# A nanobody against acylphosphatase, mutant by mutant

Our target was an acylphosphatase from Bacillota: MIRKHIRFYGWVQGVGFRWRARHAADLVGAVGWVRNESDGSVSMEIQGTEEEIDRVILMIEQGSYVRIESMDVRTVPTEPDEHGFRIR

Our starting binder was this nanobody: DVQLVESGGGLVQAGGSLRLSCAASGFTVGDDPMYWGRQAPGKGREWVSGITIRSGFEAYASSVKGRFTISRDNAKNTLYLQMNNLKPEDTALYYCAKRKMGRNSRWYWGQGTQVTVSS

The two are predicted to dock like this:
Amino acid sequence: MIRKHIRFYGWVQGVGFRWRARHAADLVGAVGWVRNESDGSVSMEIQGTEEEIDRVILMIEQGSYVRIESMDVRTVPTEPDEHGFRIR
Amino acid sequence: DVQLVESGGGLVQAGGSLRLSCAASGFTVGDDPMYWGRQAPGKGREWVSGITIRSGFEAYASSVKGRFTISRDNAKNTLYLQMNNLKPEDTALYYCAKRKMGRNSRWYWGQGTQVTVSS
Repeated sequence: MIRKHIRFYGWVQGVGFRWRARHAADLVGAVGWVRNESDGSVSMEIQGTEEEIDRVILMIEQGSYVRIESMDVRTVPTEPDEHGFRIR
Repeated sequence: DVQLVESGGGLVQAGGSLRLSCAASGFTVGDDPMYWGRQAPGKGREWVSGITIRSGFEAYASSVKGRFTISRDNAKNTLYLQMNNLKPEDTALYYCAKRKMGRNSRWYWGQGTQVTVSS
């Protein structure tokens, strides 16, 4: 079980990104949150296995209008009491 | 150090099939998520298909779902794209790609292999 903080750059706002992230996270059982940033990027914290996190990112990329051009990924401390995945 | 070399493109009639290969070096296929993308003339890049690490969960763009199949052969360090029922709109330069999760994460792309589908 690991937790990652990810900043997504590219065509990521106004394209269903956050909804897809919540749907995918709920499907695999990952917890965390996603939000739009004022600079047009999207921030996400996600906690799960490496495979679960990779599946969430792949499912987000499956969106027709989503285009992730780059990411800034770092491992952060887990949040053992967090439940669910929310849009902020 | 990471290299991706695509092959298997060509000219094919609509309705035909091709299998693309992507020979990887500098990393182990199966340890990173891998992808196929394409770029038609005068258009931006389009995500086509992806496959996750280890378990091999597959995802497809709606335009190719049911016609294309991504797979890999870890022993040969090679990614594949089986393309069936090809259409003229599938004409594009096809490339494989990977990314590494980490700080300043970035895409690694091959040079691509041309697929041309005639009507």

Let's begin with the site. The target offered a helix, where Ile57, Leu58 and Met59 lay among charged residues, and a neighbouring strand carrying Met71 and Val73. The nanobody's CDR1 and CDR2 loops and nearby framework faced the helix, while CDR3 ran along the strand. Numbering is sequential along each chain and follows no antibody scheme.

Every structure and outcome here came from computation, and none was measured. Each mutant was built on the best design so far, the incumbent, and compared with it.

## 1. Met101→Asp

The predicted grip of the Met101→Asp mutant neither tightened nor loosened. In CDR3, methionine had rested against the target's Ile57, Met71 and Val73, whereas aspartate found no lasting partner. The contacts don't explain why that loss cost nothing. The starting design remained the incumbent.

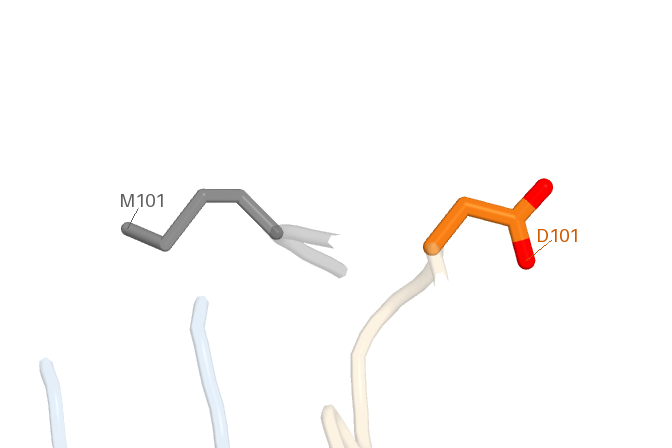
Met101→Asp, with the old binder laid onto the new pose, the old side chain gray and the new one orange; target residues, elsewhere blue, are too distant to appear. Each close-up shows one of several predicted models, with close polar atoms joined by dashes; the text goes by what most predictions agree on, which may be fewer bonds.

## 2. Pro33→Phe

In silico, Pro33→Phe raised affinity for the target. This CDR1 proline had touched only the target's Asp54, but phenylalanine reached Ile57 and Leu58 too, and covering that hydrophobic patch probably helped. Meanwhile, binder Arg99 gained a hydrogen bond to the backbone of target Ile68, and binder Arg103 lost its backbone bond to target Val73. The mutation was kept.

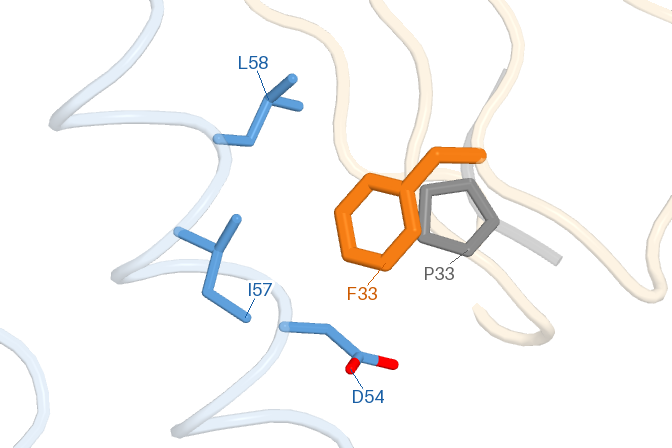
Pro33→Phe beside the target's Asp54, Ile57 and Leu58.

## 3. Glu58→Thr

For Glu58→Thr, expected binding was stronger than the incumbent's. The CDR2 glutamate had made no stable contact, and threonine merely grazed the target's Leu58. The benefit may have been indirect, since binder Ala59 now met target Gln62 and binder Arg103 met target Arg74. Threonine was carried forward.

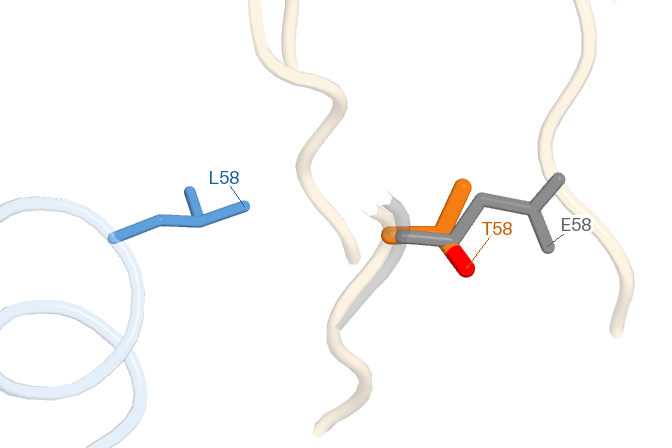
Glu58→Thr beside the target's Leu58.

## 4. Ser105→Ile

Ser105→Ile appeared to impair modelled binding severely. This CDR3 serine had both leaned on the target's Met71 and hydrogen-bonded to it, backbone to backbone. Isoleucine kept the packing but lost the bond. Binder Gly102 also lost its bond to target Val73, and binder Arg99 let go of target Ile68. A bulkier side chain plausibly pushed the loop out of line with the strand. Serine stayed.

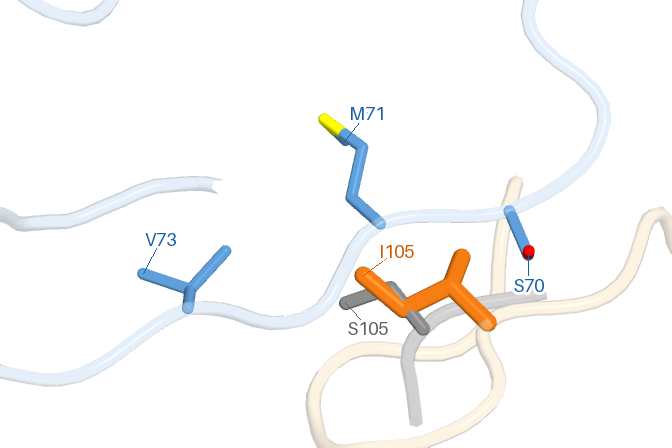
Ser105→Ile with the target's Ser70, Met71 and Val73.

## 5. Met101→Lys

With Met101→Lys in the binder, predicted affinity fell. The incumbent's methionine lay against the target's Met71, while lysine held no consistent contact. Because aspartate had been tolerated here, albeit in an earlier background, lost packing seems an incomplete explanation. Perhaps a positive charge was unwelcome near the target's Lys4. The mutant was set aside.

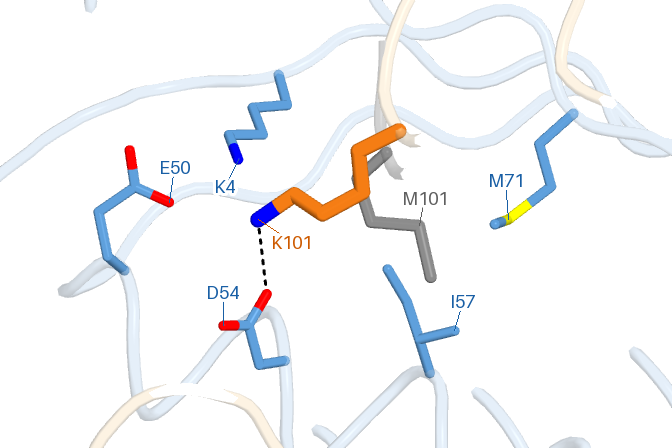
Met101→Lys with the target's Lys4, Glu50, Asp54, Ile57 and Met71.

## 6. Thr52→Arg

The computed grip of the Thr52→Arg mutant loosened greatly. In CDR2, threonine had nestled against the target's Asp54 and Leu58. The mutant could not be placed reliably, so we have no new contacts to read, and can only suspect that arginine was too long to fit against the helix. The incumbent stood.

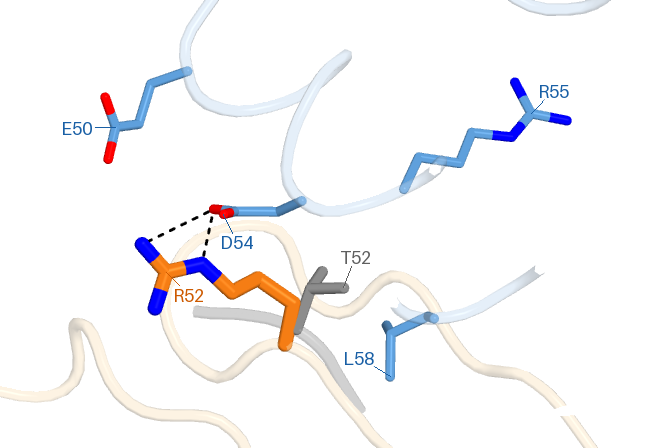
Thr52→Arg with the target's Glu50, Asp54, Arg55 and Leu58.

## 7. Met101→Leu

In silico, Met101→Leu increased affinity. Leucine sat against the target's Met71 just as methionine had, and binder Arg99 stopped packing against target Ile68, so the contacts offer no clear reason. A less flexible hydrophobic side chain may have been cheaper to hold in place. This mutant became the incumbent.

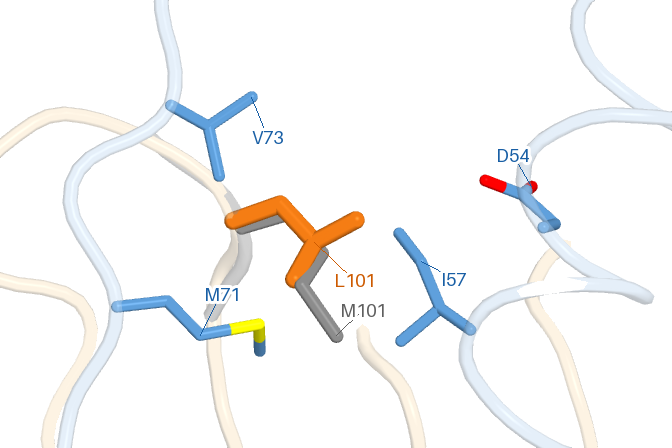
Met101→Leu among the target's Asp54, Ile57, Met71 and Val73.

## 8. Ile53→Pro

For Ile53→Pro, expected binding was far stronger than the incumbent's. Isoleucine had only brushed the target's Asp54. Proline settled against it, and the binder's neighbouring Arg54 formed a salt bridge with that same aspartate. Replacing the branched side chain may have let CDR2 sit better on the helix. Proline was kept.

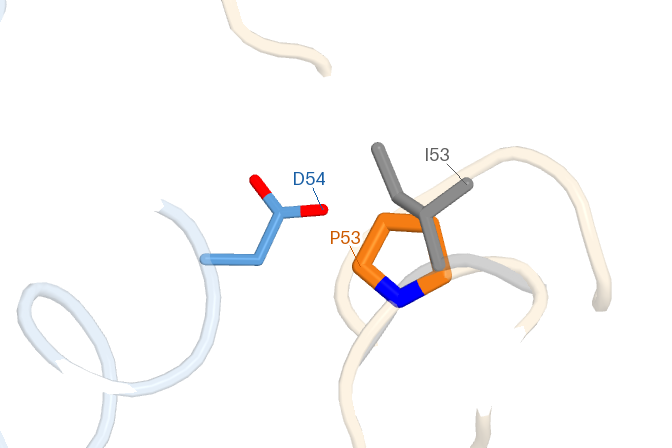
Ile53→Pro beside the target's Asp54.

## 9. Phe33→Leu

Phe33→Leu appeared to weaken predicted binding sharply. Where the ring had covered the target's Asp54, Ile57 and Leu58, leucine scarcely reached them. New contacts elsewhere, including a hydrogen bond from binder Ser55 to target Glu51, did not compensate. Taken with the original proline, this suggests the position needed a broad surface as well as hydrophobicity. Phenylalanine stayed.

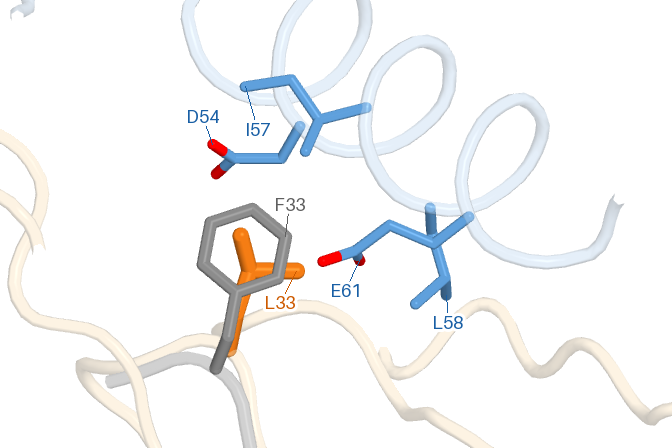
Phe33→Leu with the target's Asp54, Ile57, Leu58 and Glu61.

## 10. Ser55→Glu and Trp107→Ile

When the binder carried both Ser55→Glu and Trp107→Ile, its predicted affinity rose. In CDR2, glutamate preserved serine's contact with target Glu51 and added a salt bridge to target Arg55. In CDR3, tryptophan had bonded to the backbone of target Ile68 and rested on Glu69, while isoleucine just skimmed the latter. Binder Asn104 also gained backbone hydrogen bonds with target Met71 and Asp72.

The charge pair is a tempting explanation, but neither mutation was tried alone, so we can't assign credit. Both went forward.

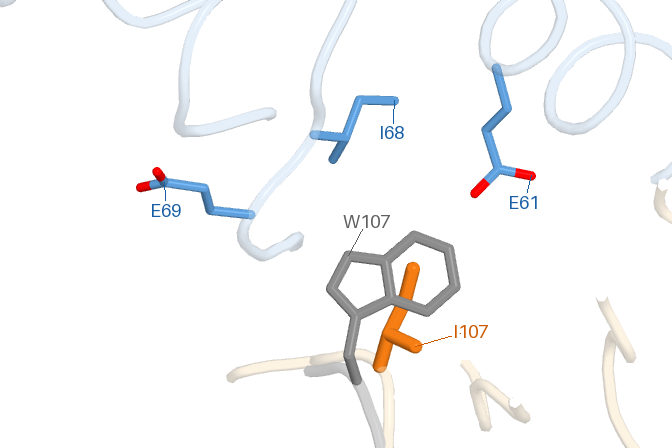
Trp107→Ile with the target's Glu61, Ile68 and Glu69.

## 11. Ser105→Tyr

The modelled grip of the Ser105→Tyr mutant loosened. Tyrosine gave up serine's backbone bond to target Met71 and hardly touched that residue, while binder Arg106 lost contact with target Ser70. As with isoleucine, extra bulk seemed to disturb the pairing of the backbones. Serine was retained.

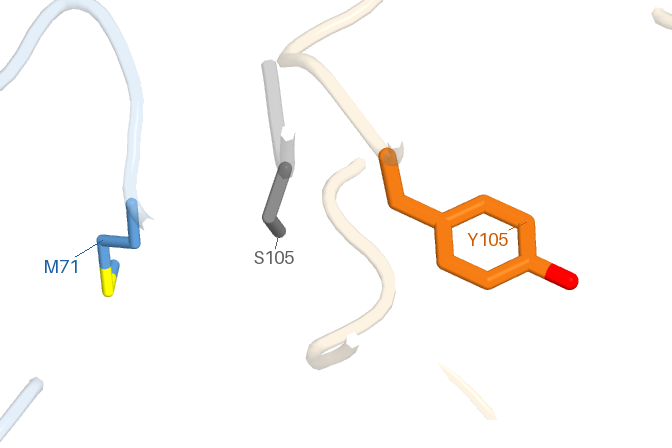
Ser105→Tyr beside the target's Met71.

## 12. Gly30→Ser

In silico, Gly30→Ser left affinity about where it was. Neither residue made lasting contact with the target, so this CDR1 position probably lay outside the working interface. The incumbent was unchanged.

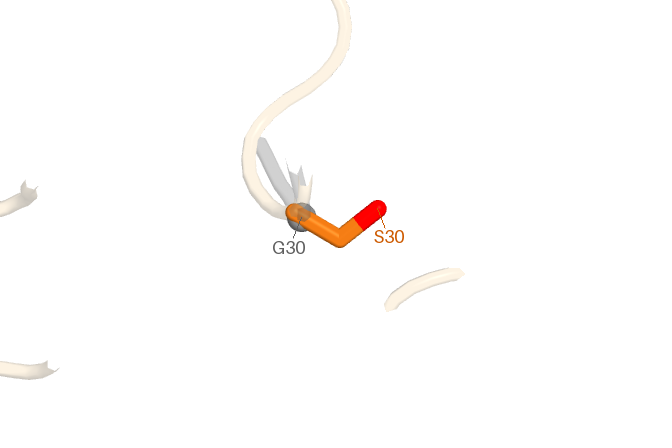
Gly30→Ser, with no target residue near enough to be drawn.

## 13. Arg99→Ser and Leu101→Gly

For Arg99→Ser with Leu101→Gly, expected binding was far weaker than the incumbent's. Arginine had tied CDR3 to the target through a salt bridge with Glu61, a hydrogen bond to the Ile68 backbone and packing against Met71. Leucine had covered the target's Ile57, Met71 and Val73. With both cut back, no trustworthy pose emerged. The loop had presumably lost its anchorage, though we can't divide the blame. Neither mutation was kept.

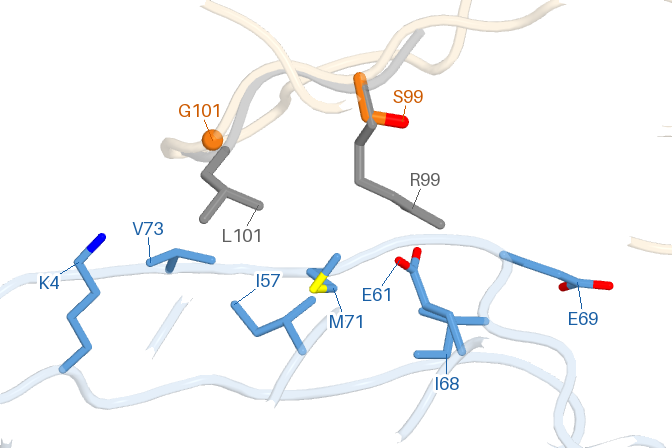
Arg99→Ser and Leu101→Gly laid onto the incumbent's pose, with target residues including Ile57, Glu61, Ile68, Met71 and Val73.

## 14. Thr52→Pro

Thr52→Pro appeared to impair computed binding. Proline maintained threonine's contact with the target's Leu58 but lost the one with Asp54. Recalling arginine, we might infer that this position was particular about shape, and that being compact was not enough. Threonine stayed.

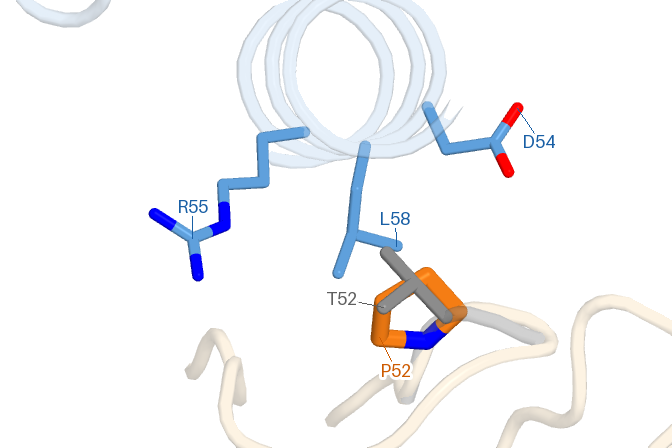
Thr52→Pro with the target's Asp54, Arg55 and Leu58.

## 15. Arg99→Ser and Ser105→Lys

With Arg99→Ser and Ser105→Lys together, predicted affinity fell steeply. The salt bridge to target Glu61 vanished, as did the hydrogen bonds to the backbones of target Ile68 and Met71. Both new residues only grazed Met71, with lysine also brushing target Ser70, and binder Arg45 came near the like-charged target Arg67. Either mutation could have unseated CDR3, and both were dropped.

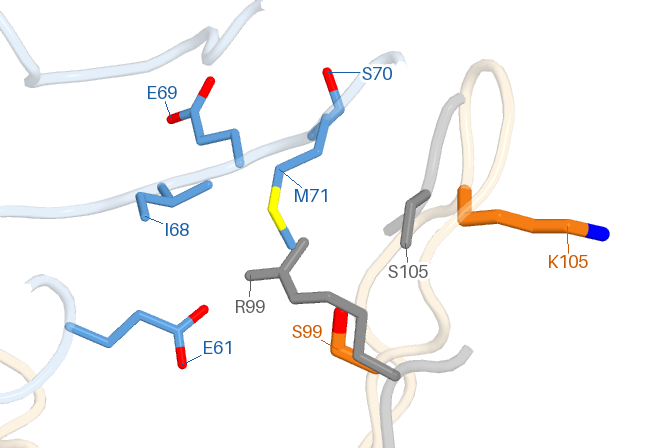
Arg99→Ser and Ser105→Lys with the target's Glu61, Ile68, Glu69, Ser70 and Met71.

## 16. Pro53→Glu

The predicted grip of the Pro53→Glu mutant held steady. Glutamate still lay against the target's Asp54, despite the like charges there and on target Glu50. Binder Tyr35 lost contact with target Leu58, and binder Leu101 with target Val73. These contacts don't account for the tolerance, but the result hints that the earlier gain owed more to removing isoleucine than to proline's rigidity. Proline remained.

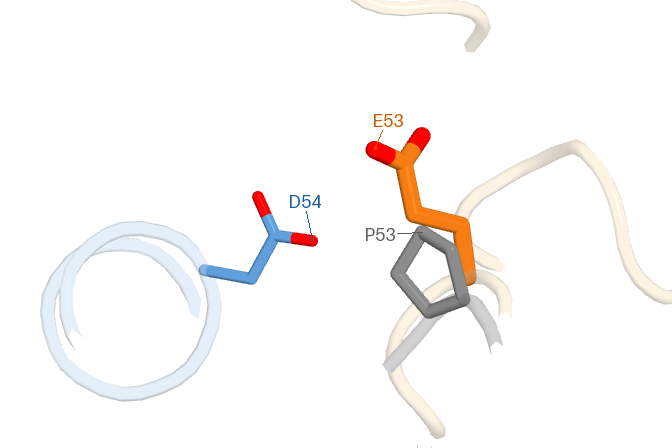
Pro53→Glu beside the target's Asp54.

## 17. Gly102→Ser

In silico, Gly102→Ser made no appreciable difference to affinity. Serine preserved glycine's backbone bond to the target's Val73. Binder Asn104 lost its bonds to target Met71 and Asp72, and binder Arg106 left target Ser70, which suggests those contacts were dispensable. The incumbent stood.

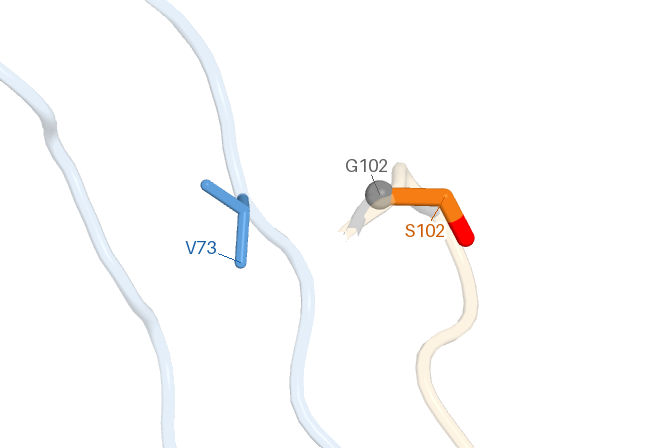
Gly102→Ser beside the target's Val73.

## The resulting design

The best design overall carried Pro33→Phe, Ile53→Pro, Ser55→Glu, Glu58→Thr, Met101→Leu and Trp107→Ile. It was predicted to bind far better than the start, with a confidently modelled interface.

Here is its sequence: DVQLVESGGGLVQAGGSLRLSCAASGFTVGDDFMYWGRQAPGKGREWVSGITPREGFTAYASSVKGRFTISRDNAKNTLYLQMNNLKPEDTALYYCAKRKLGRNSRIYWGQGTQVTVSS

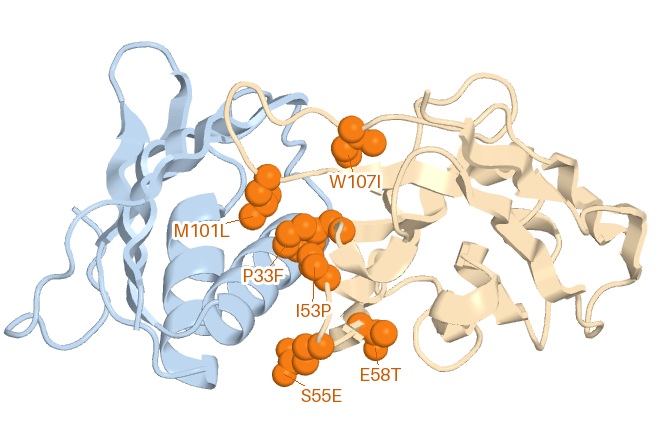
The final complex, with the target pale blue, the binder pale orange and the side chains that differ from the start as orange spheres.

So what did this target want from a binder? Against the helix, the predictions favored a broad aromatic residue at binder position 33, threonine at 52, proline or glutamate over isoleucine at 53, and threonine over glutamate at 58. The binder's Tyr35, Trp47 and Phe57 added aromatic contacts but were never varied. Its Glu55, facing target Arg55, was favored together with Ile107.

Along the strand, the predictions favored leucine at binder position 101 and a small serine at 105, with CDR3 paired to the backbone of target Met71 and Val73. Binder Arg99, bridging to target Glu61, looked worth keeping, although it was only changed in double mutants.

What they argued against in the binder was a smaller residue at 33, arginine or proline at 52, lysine at 101, and bulk at 105.